Reshaping a minibinder's interface with a HEPN domain-containing protein

The starting design was a 94-residue helical minibinder set against a HEPN domain-containing protein from Chloroflexota. All structures and outcomes described here were predicted by computer, and none was measured in an experiment.

Target sequence: MQEITGEWVDKAESDFAAAHRLMRRREDEPPLVDAVCFHSQQCVEKYLKAFLQEHNVRFEYKHPLEPLLGQCLSLDASFEELRQDVVGLEGYAVAVRYPGAKVTDEMAERALAAAVRVRAFIHAKLGLDQPSTPKGA

Starting binder sequence: GGNMTEEEIKAKLEQYARYVSLSFEKAKKKGASIKEISLDAVPHYFLLVSFARENGMSKEEAEKALIKERKKDYPERVKELEEALDIIEKRVLQ

Co-folded model of the target and the binder:
Amino acid sequence: MQEITGEWVDKAESDFAAAHRLMRRREDEPPLVDAVCFHSQQCVEKYLKAFLQEHNVRFEYKHPLEPLLGQCLSLDASFEELRQDVVGLEGYAVAVRYPGAKVTDEMAERALAAAVRVRAFIHAKLGLDQPSTPKGA
Amino acid sequence: GGNMTEEEIKAKLEQYARYVSLSFEKAKKKGASIKEISLDAVPHYFLLVSFARENGMSKEEAEKALIKERKKDYPERVKELEEALDIIEKRVLQ
């Protein structure tokens, strides 16, 4: 795995940790649901970028997850499995900024669960579950 | 890039509407109540209405596009969609 890919993964892991901490506040305090959704979306954005970086693909630029997923699909069609999770995460990130919107605890749980699934999928693609050397060229 | 033609905007709106419809069908397969179906659709709904708003359309125009897309594949479920839109409005737009 390239060094720069590892930097993207480290940043994504920071967002993942933040989302979990913000979801698991004290028992007598509700989670910070807007921030959980935001960090879950940011985690996935950075994992999609990590995959593209490992394959030397220039990012289609900026915020929306769906164009990043489209680039990943051009490299590996199995990324279609992630479509609903990725699109949903983008939707939660939009919802937290929508005037008058109220994001519930259950929506934050769904956002975090989607990030867990996308993270696990991309970990497998990057070989992060095994500290062995990559396959030869 | 990032400049969209009117045709590309319309296609994207229809795509977001289709995501709402697909989330509906996924929740129904699990035996979800209308309330749960509505909650599952919320992120896709916000993508749709936010995109419409950015392109000069009202929330109501986005909802009409959603109903039109639903009619293509599931005409018998349009009333259920309308009920879900009412639930979404009451629960997540207050």

Binder helix 2 formed the middle of the interface. Its P43 sat against target G88, G91 and Y92, L47 covered target V87, E90 and G91, and H44 touched target V87. Binder F46, V49, S50 and R53 gathered around target Y98, while binder V42 met target M107 and binder D40 formed a salt bridge with target R110. On one flank, K12, Q15 and Y19 of binder helix 1 converged on target E66. On the other, binder V92 and Q94 made backbone hydrogen bonds with target K102 and G100. All mutations below were in the binder.

1. The first candidate was K12H/L22E/P43L. K12 had formed a salt bridge with target E66, L22 had grazed target Q84, and P43 had rested on target G88, G91 and Y92. Predicted binding was greatly reduced, and the starting design was retained. No reliable bound arrangement emerged. Leucine may have been too bulky to lie against the target's glycines, but its effect could not be separated from those of the other mutations.

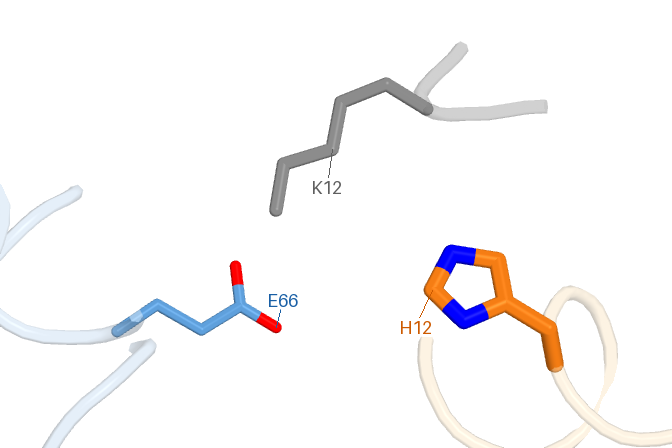
K12H near target E66, with the variant laid onto the earlier design's pose (old side chain gray, new one orange, target residues blue). Dashes in these pictures mark polar contacts in a single prediction; some don't hold up in repeat predictions, and the text doesn't count them.

2. K12R exchanged the lysine paired with target E66 for another positively charged residue. Predicted binding was essentially unchanged, and lysine stayed. Arginine made no persistent contact with the target, which suggested that this salt bridge contributed little, as is common for ion pairs exposed to water.

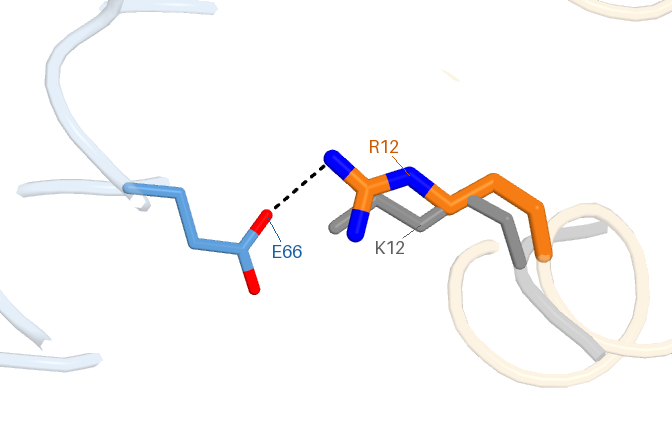
K12R beside target E66.

3. Y19F removed the hydroxyl from a tyrosine that had hydrogen-bonded to target E66 and lain against target E66, R83 and V87. Computed binding went down, so the mutation was dropped. Phenylalanine still touched R83 and V87 but no longer reached E66, making the lost polar contact the likely cost.

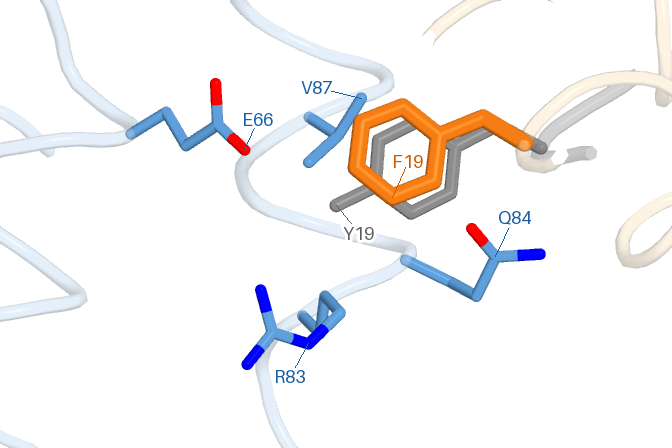
Y19F with target E66, R83, Q84 and V87.

4. S23G/P43M/L47Y altered a helix 1 serine that had brushed target Q84, along with the proline and leucine of helix 2 that had both covered target G91. The combination was computed to be strongly unfavorable and was discarded. The binder could not be placed with confidence. Larger side chains may have held the helices apart, and glycine may have loosened helix 1, though neither idea was tested alone.

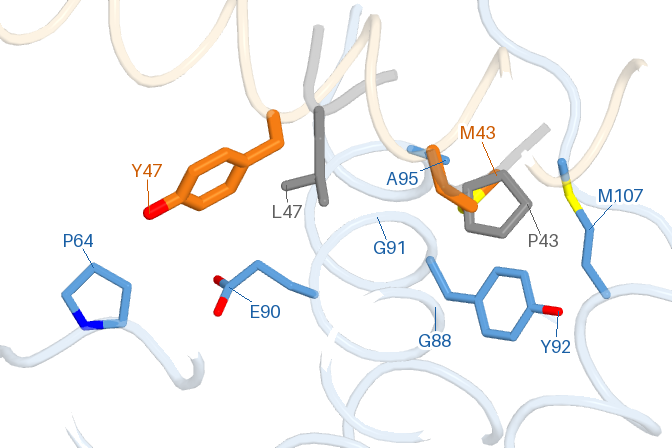
P43M and L47Y with target P64, G88, E90, G91, Y92, A95 and M107.

5. S50K/V92E/L93M replaced S50 and L93, both of which had touched target Y98, and V92, whose backbone had bonded to target K102. Computed binding fell sharply, leaving the starting design in place. There was no dependable pose to inspect. A long, charged lysine could have disturbed the packing around Y98, but the changes near the binder's C-terminus could also have been responsible.

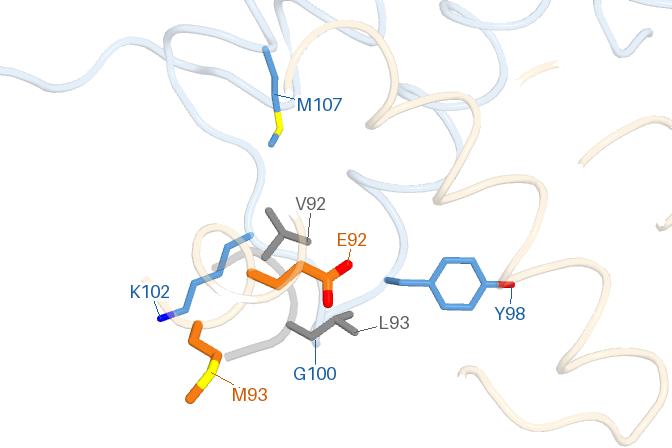
V92E and L93M with target Y98, G100, K102 and M107.

6. Y19H put a smaller polar ring in place of the tyrosine spanning target E66, R83 and V87. Predicted binding stayed about level, and tyrosine was kept. Histidine preserved the hydrogen bond to E66 and the contact with V87 while giving up R83. Taken with Y19F, this suggested that reaching E66 mattered more than touching R83.

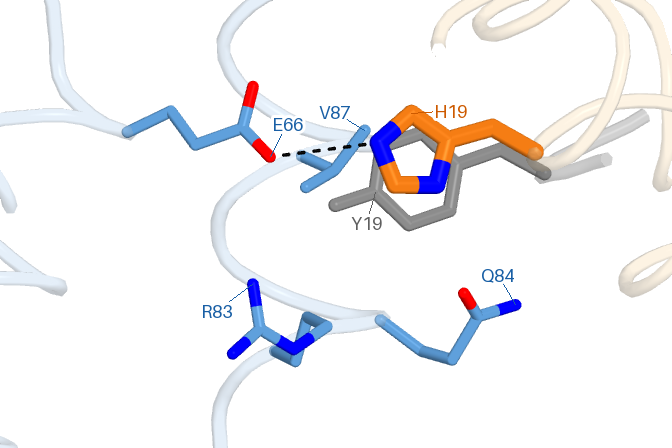
Y19H with target E66, R83, Q84 and V87.

7. L47I moved the branch point of the side chain lying over target V87, E90 and G91. The change was expected to reduce affinity and was not adopted. Isoleucine touched the same residues, so the contacts did not explain the loss. Branching next to the backbone may have fitted less comfortably or suited the helix less well.

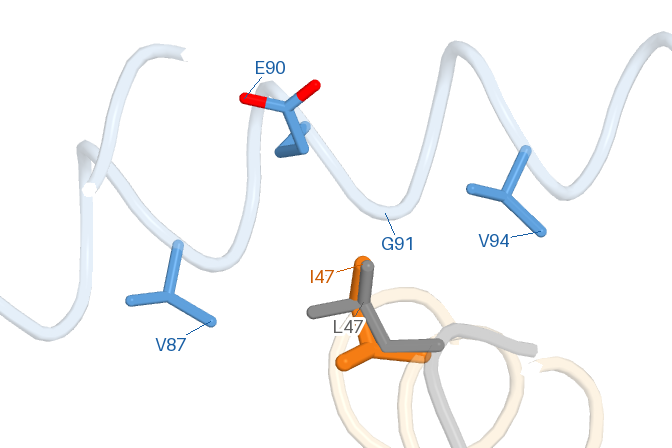
L47I with target V87, E90, G91 and V94.

8. V92N placed an amide at the end of helix 4, where valine had made a backbone hydrogen bond with target K102. Predicted binding improved, and this candidate became the best design so far. Asparagine kept that bond and also used its side chain to hydrogen-bond to the K102 backbone. Elsewhere, binder L39 came into contact with target E106. Either addition might have helped.

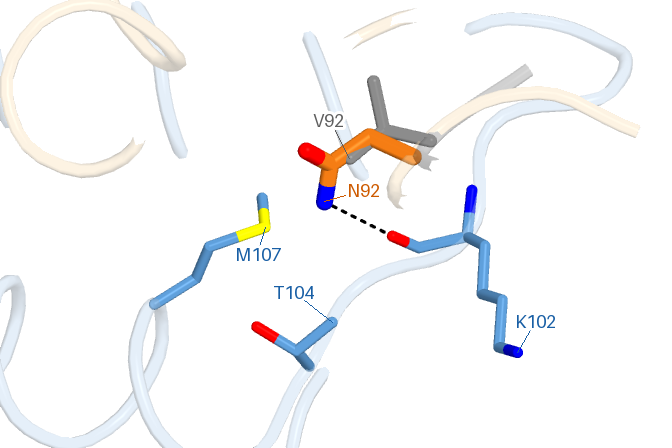
V92N with target K102, T104 and M107.

9. G2S/H44Y/K59R was built on the N92 design. G2 had no lasting target contact, H44 had leaned on target V87, and K59 in helix 3 had skimmed target Y98. The set was computed to be favorable, and all three mutations were carried forward. Y44 retained V87, extended to target G88 and hydrogen-bonded to the backbone of target Q84, whereas S2 and R59 gained no contacts. Tyrosine's longer reach was the most plausible explanation, although H44Y was never tested by itself.

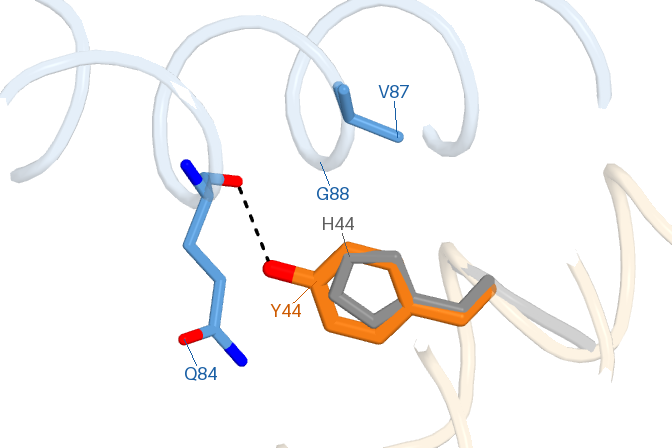
H44Y with target Q84, V87 and G88.

10. K12R/R53H/R91E changed three charged residues. K12 had paired with target E66, R53 had rested on target P99, and R91 had lightly touched target K102, T104 and E106. Computed binding hardly moved, and the set was not kept. R12 lost the salt bridge, H53 only grazed target Y98, and E91 remained loosely near K102 and T104. These positions appeared tolerant, unless opposing effects had cancelled out.

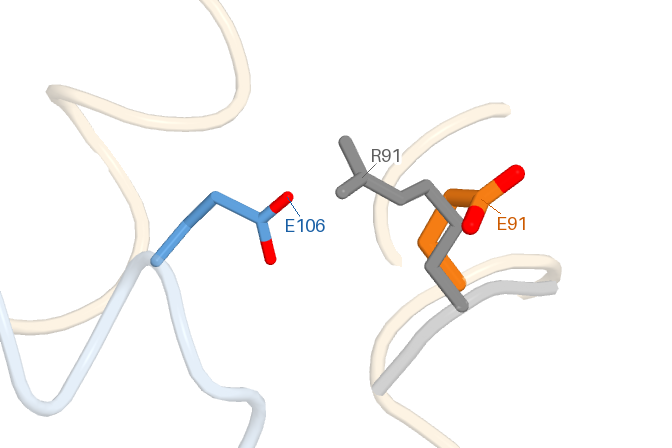
R91E near target E106.

11. N92V restored the original valine where asparagine had bonded to target K102 through both backbone and side chain. Predicted binding was about the same, and N92 remained. Valine kept only the backbone bond. Asparagine's earlier advantage therefore seemed to depend on context, perhaps mattering less once G2S/H44Y/K59R was present.

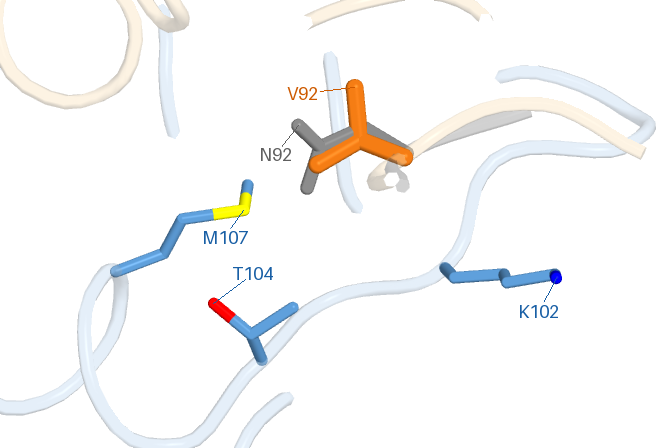
N92V with target K102, T104 and M107.

12. In Q15Y/Y44L/L47E, the glutamine being replaced had hydrogen-bonded to target E66, the tyrosine had engaged target Q84, V87 and G88, and the leucine had covered target V87, E90 and G91. This candidate was expected to reduce affinity severely and was set aside. Its placement on the target was uncertain. Leucine could not supply tyrosine's hydrogen bond, and glutamate would have brought negative charge to a largely nonpolar patch beside E90, so several effects may have combined.

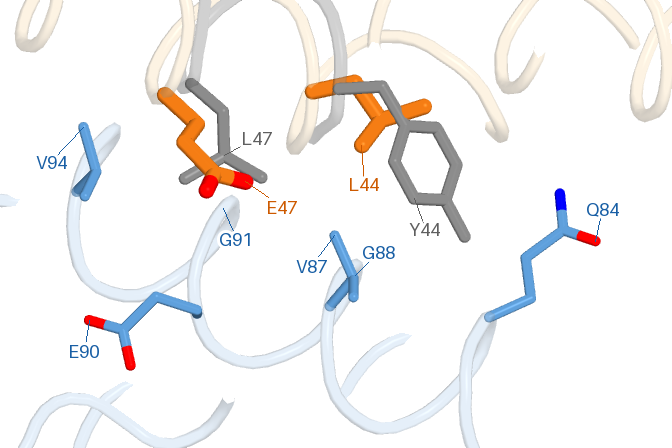
L47E and Y44L laid onto the earlier design's pose, with target Q84, V87, G88, E90, G91 and V94.

13. Y19K/R53Y/L93Q involved both flanks. Y19 had contacted target E66, R83 and V87, R53 had touched target P99, and L93 had lain against target Y98. Predicted binding dropped steeply, and the best design so far stood. No trustworthy complex was obtained. Losing the ring at position 19 and the nonpolar side chain at 93 may have cost packing, but no single mutation could be blamed.

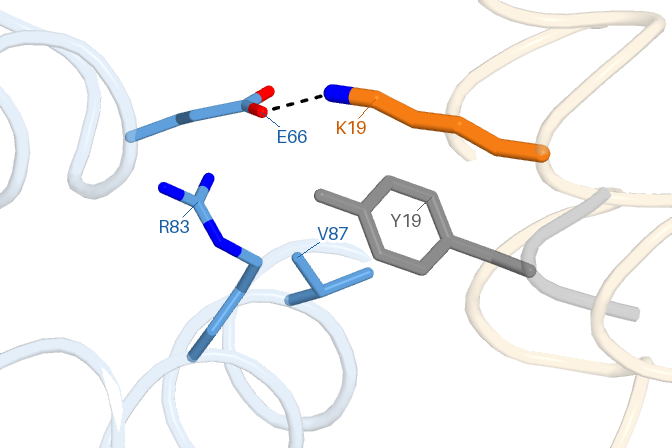
Y19K with target E66, R83 and V87.

14. L47I was tried again, now in the design carrying Y44 and N92, where leucine still covered target V87, E90 and G91. Computed binding went down, and leucine was retained. Once more isoleucine had the same partners. Seeing this in both backgrounds strengthened the inference that side-chain shape mattered here as well as hydrophobicity.

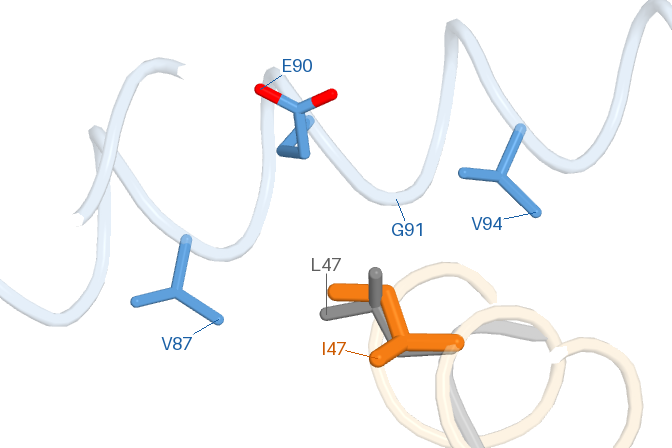
L47I among target V87, E90, G91 and V94.

15. Q15M/Y19L/R53S put nonpolar residues where Q15 and Y19 had hydrogen-bonded to target E66, and shortened the arginine touching target P99. The result was computed to be unfavorable and was not carried forward. M15 only brushed E66, L19 kept just target V87, and S53 had no regular partner. Losing the hydrogen bonds to E66 was a likely contributor, consistent with Y19F, although packing was lost too.

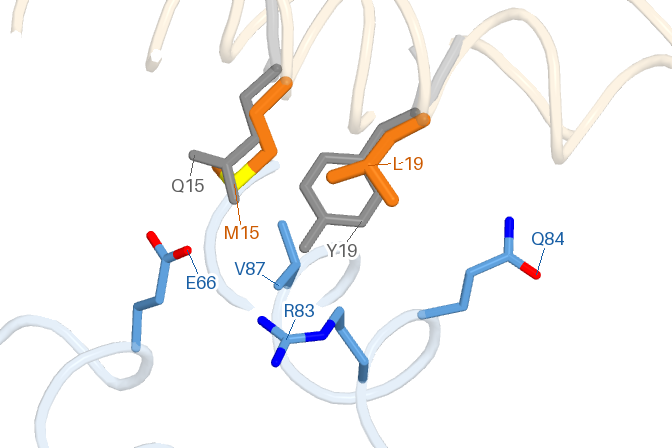
Y19L and Q15M with target E66, R83, Q84 and V87.

16. P43V replaced only the proline nestled against target G88, G91 and Y92. Predicted binding was greatly reduced, so proline stayed. No convincing bound pose was found. Glycines let a neighboring helix approach very closely, and proline's compact ring probably fitted that surface in a way branched valine could not. The same reasoning fitted the earlier candidates containing P43L and P43M.

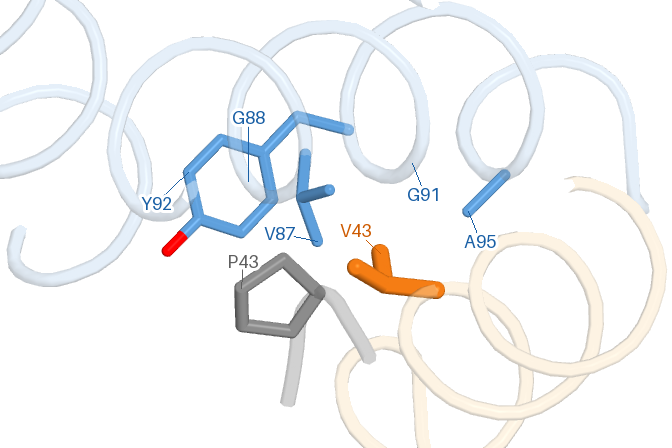
P43V with target V87, G88, G91, Y92 and A95.

The best design overall was candidate 9, carrying G2S/H44Y/K59R/V92N. Its predicted binding was greatly improved over the start, and its interface was modelled with confidence.

Final binder sequence: GSNMTEEEIKAKLEQYARYVSLSFEKAKKKGASIKEISLDAVPYYFLLVSFARENGMSREEAEKALIKERKKDYPERVKELEEALDIIEKRNLQ

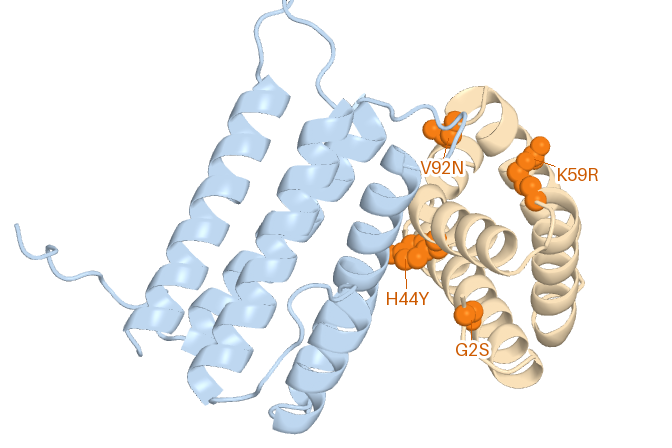
The whole final complex, with the target pale blue, the binder pale orange and the side chains that differ from the start as orange spheres.

The predictions favored a close fit between binder helix 2 and the target helix bearing V87, G88 and G91. That meant proline at binder position 43 and leucine at 47, and probably tyrosine at 44 to reach the backbone of target Q84. Binder position 19 did best with a ring able to hydrogen-bond to target E66, either tyrosine or histidine, alongside binder Q15. Asparagine at binder position 92 helped in one background and made little difference in another, while the salt bridge from binder K12 appeared dispensable.

The favored design also kept binder F46, V49, S50 and L93 around target Y98, and binder D40 paired with target R110, though their individual contributions were not tested. The predictions argued against replacing P43, using isoleucine at 47 or removing the hydrogen-bonding group at 19. Less directly, since the evidence came from combined mutations, they also disfavored bulky or charged replacements at binder positions 47 and 50.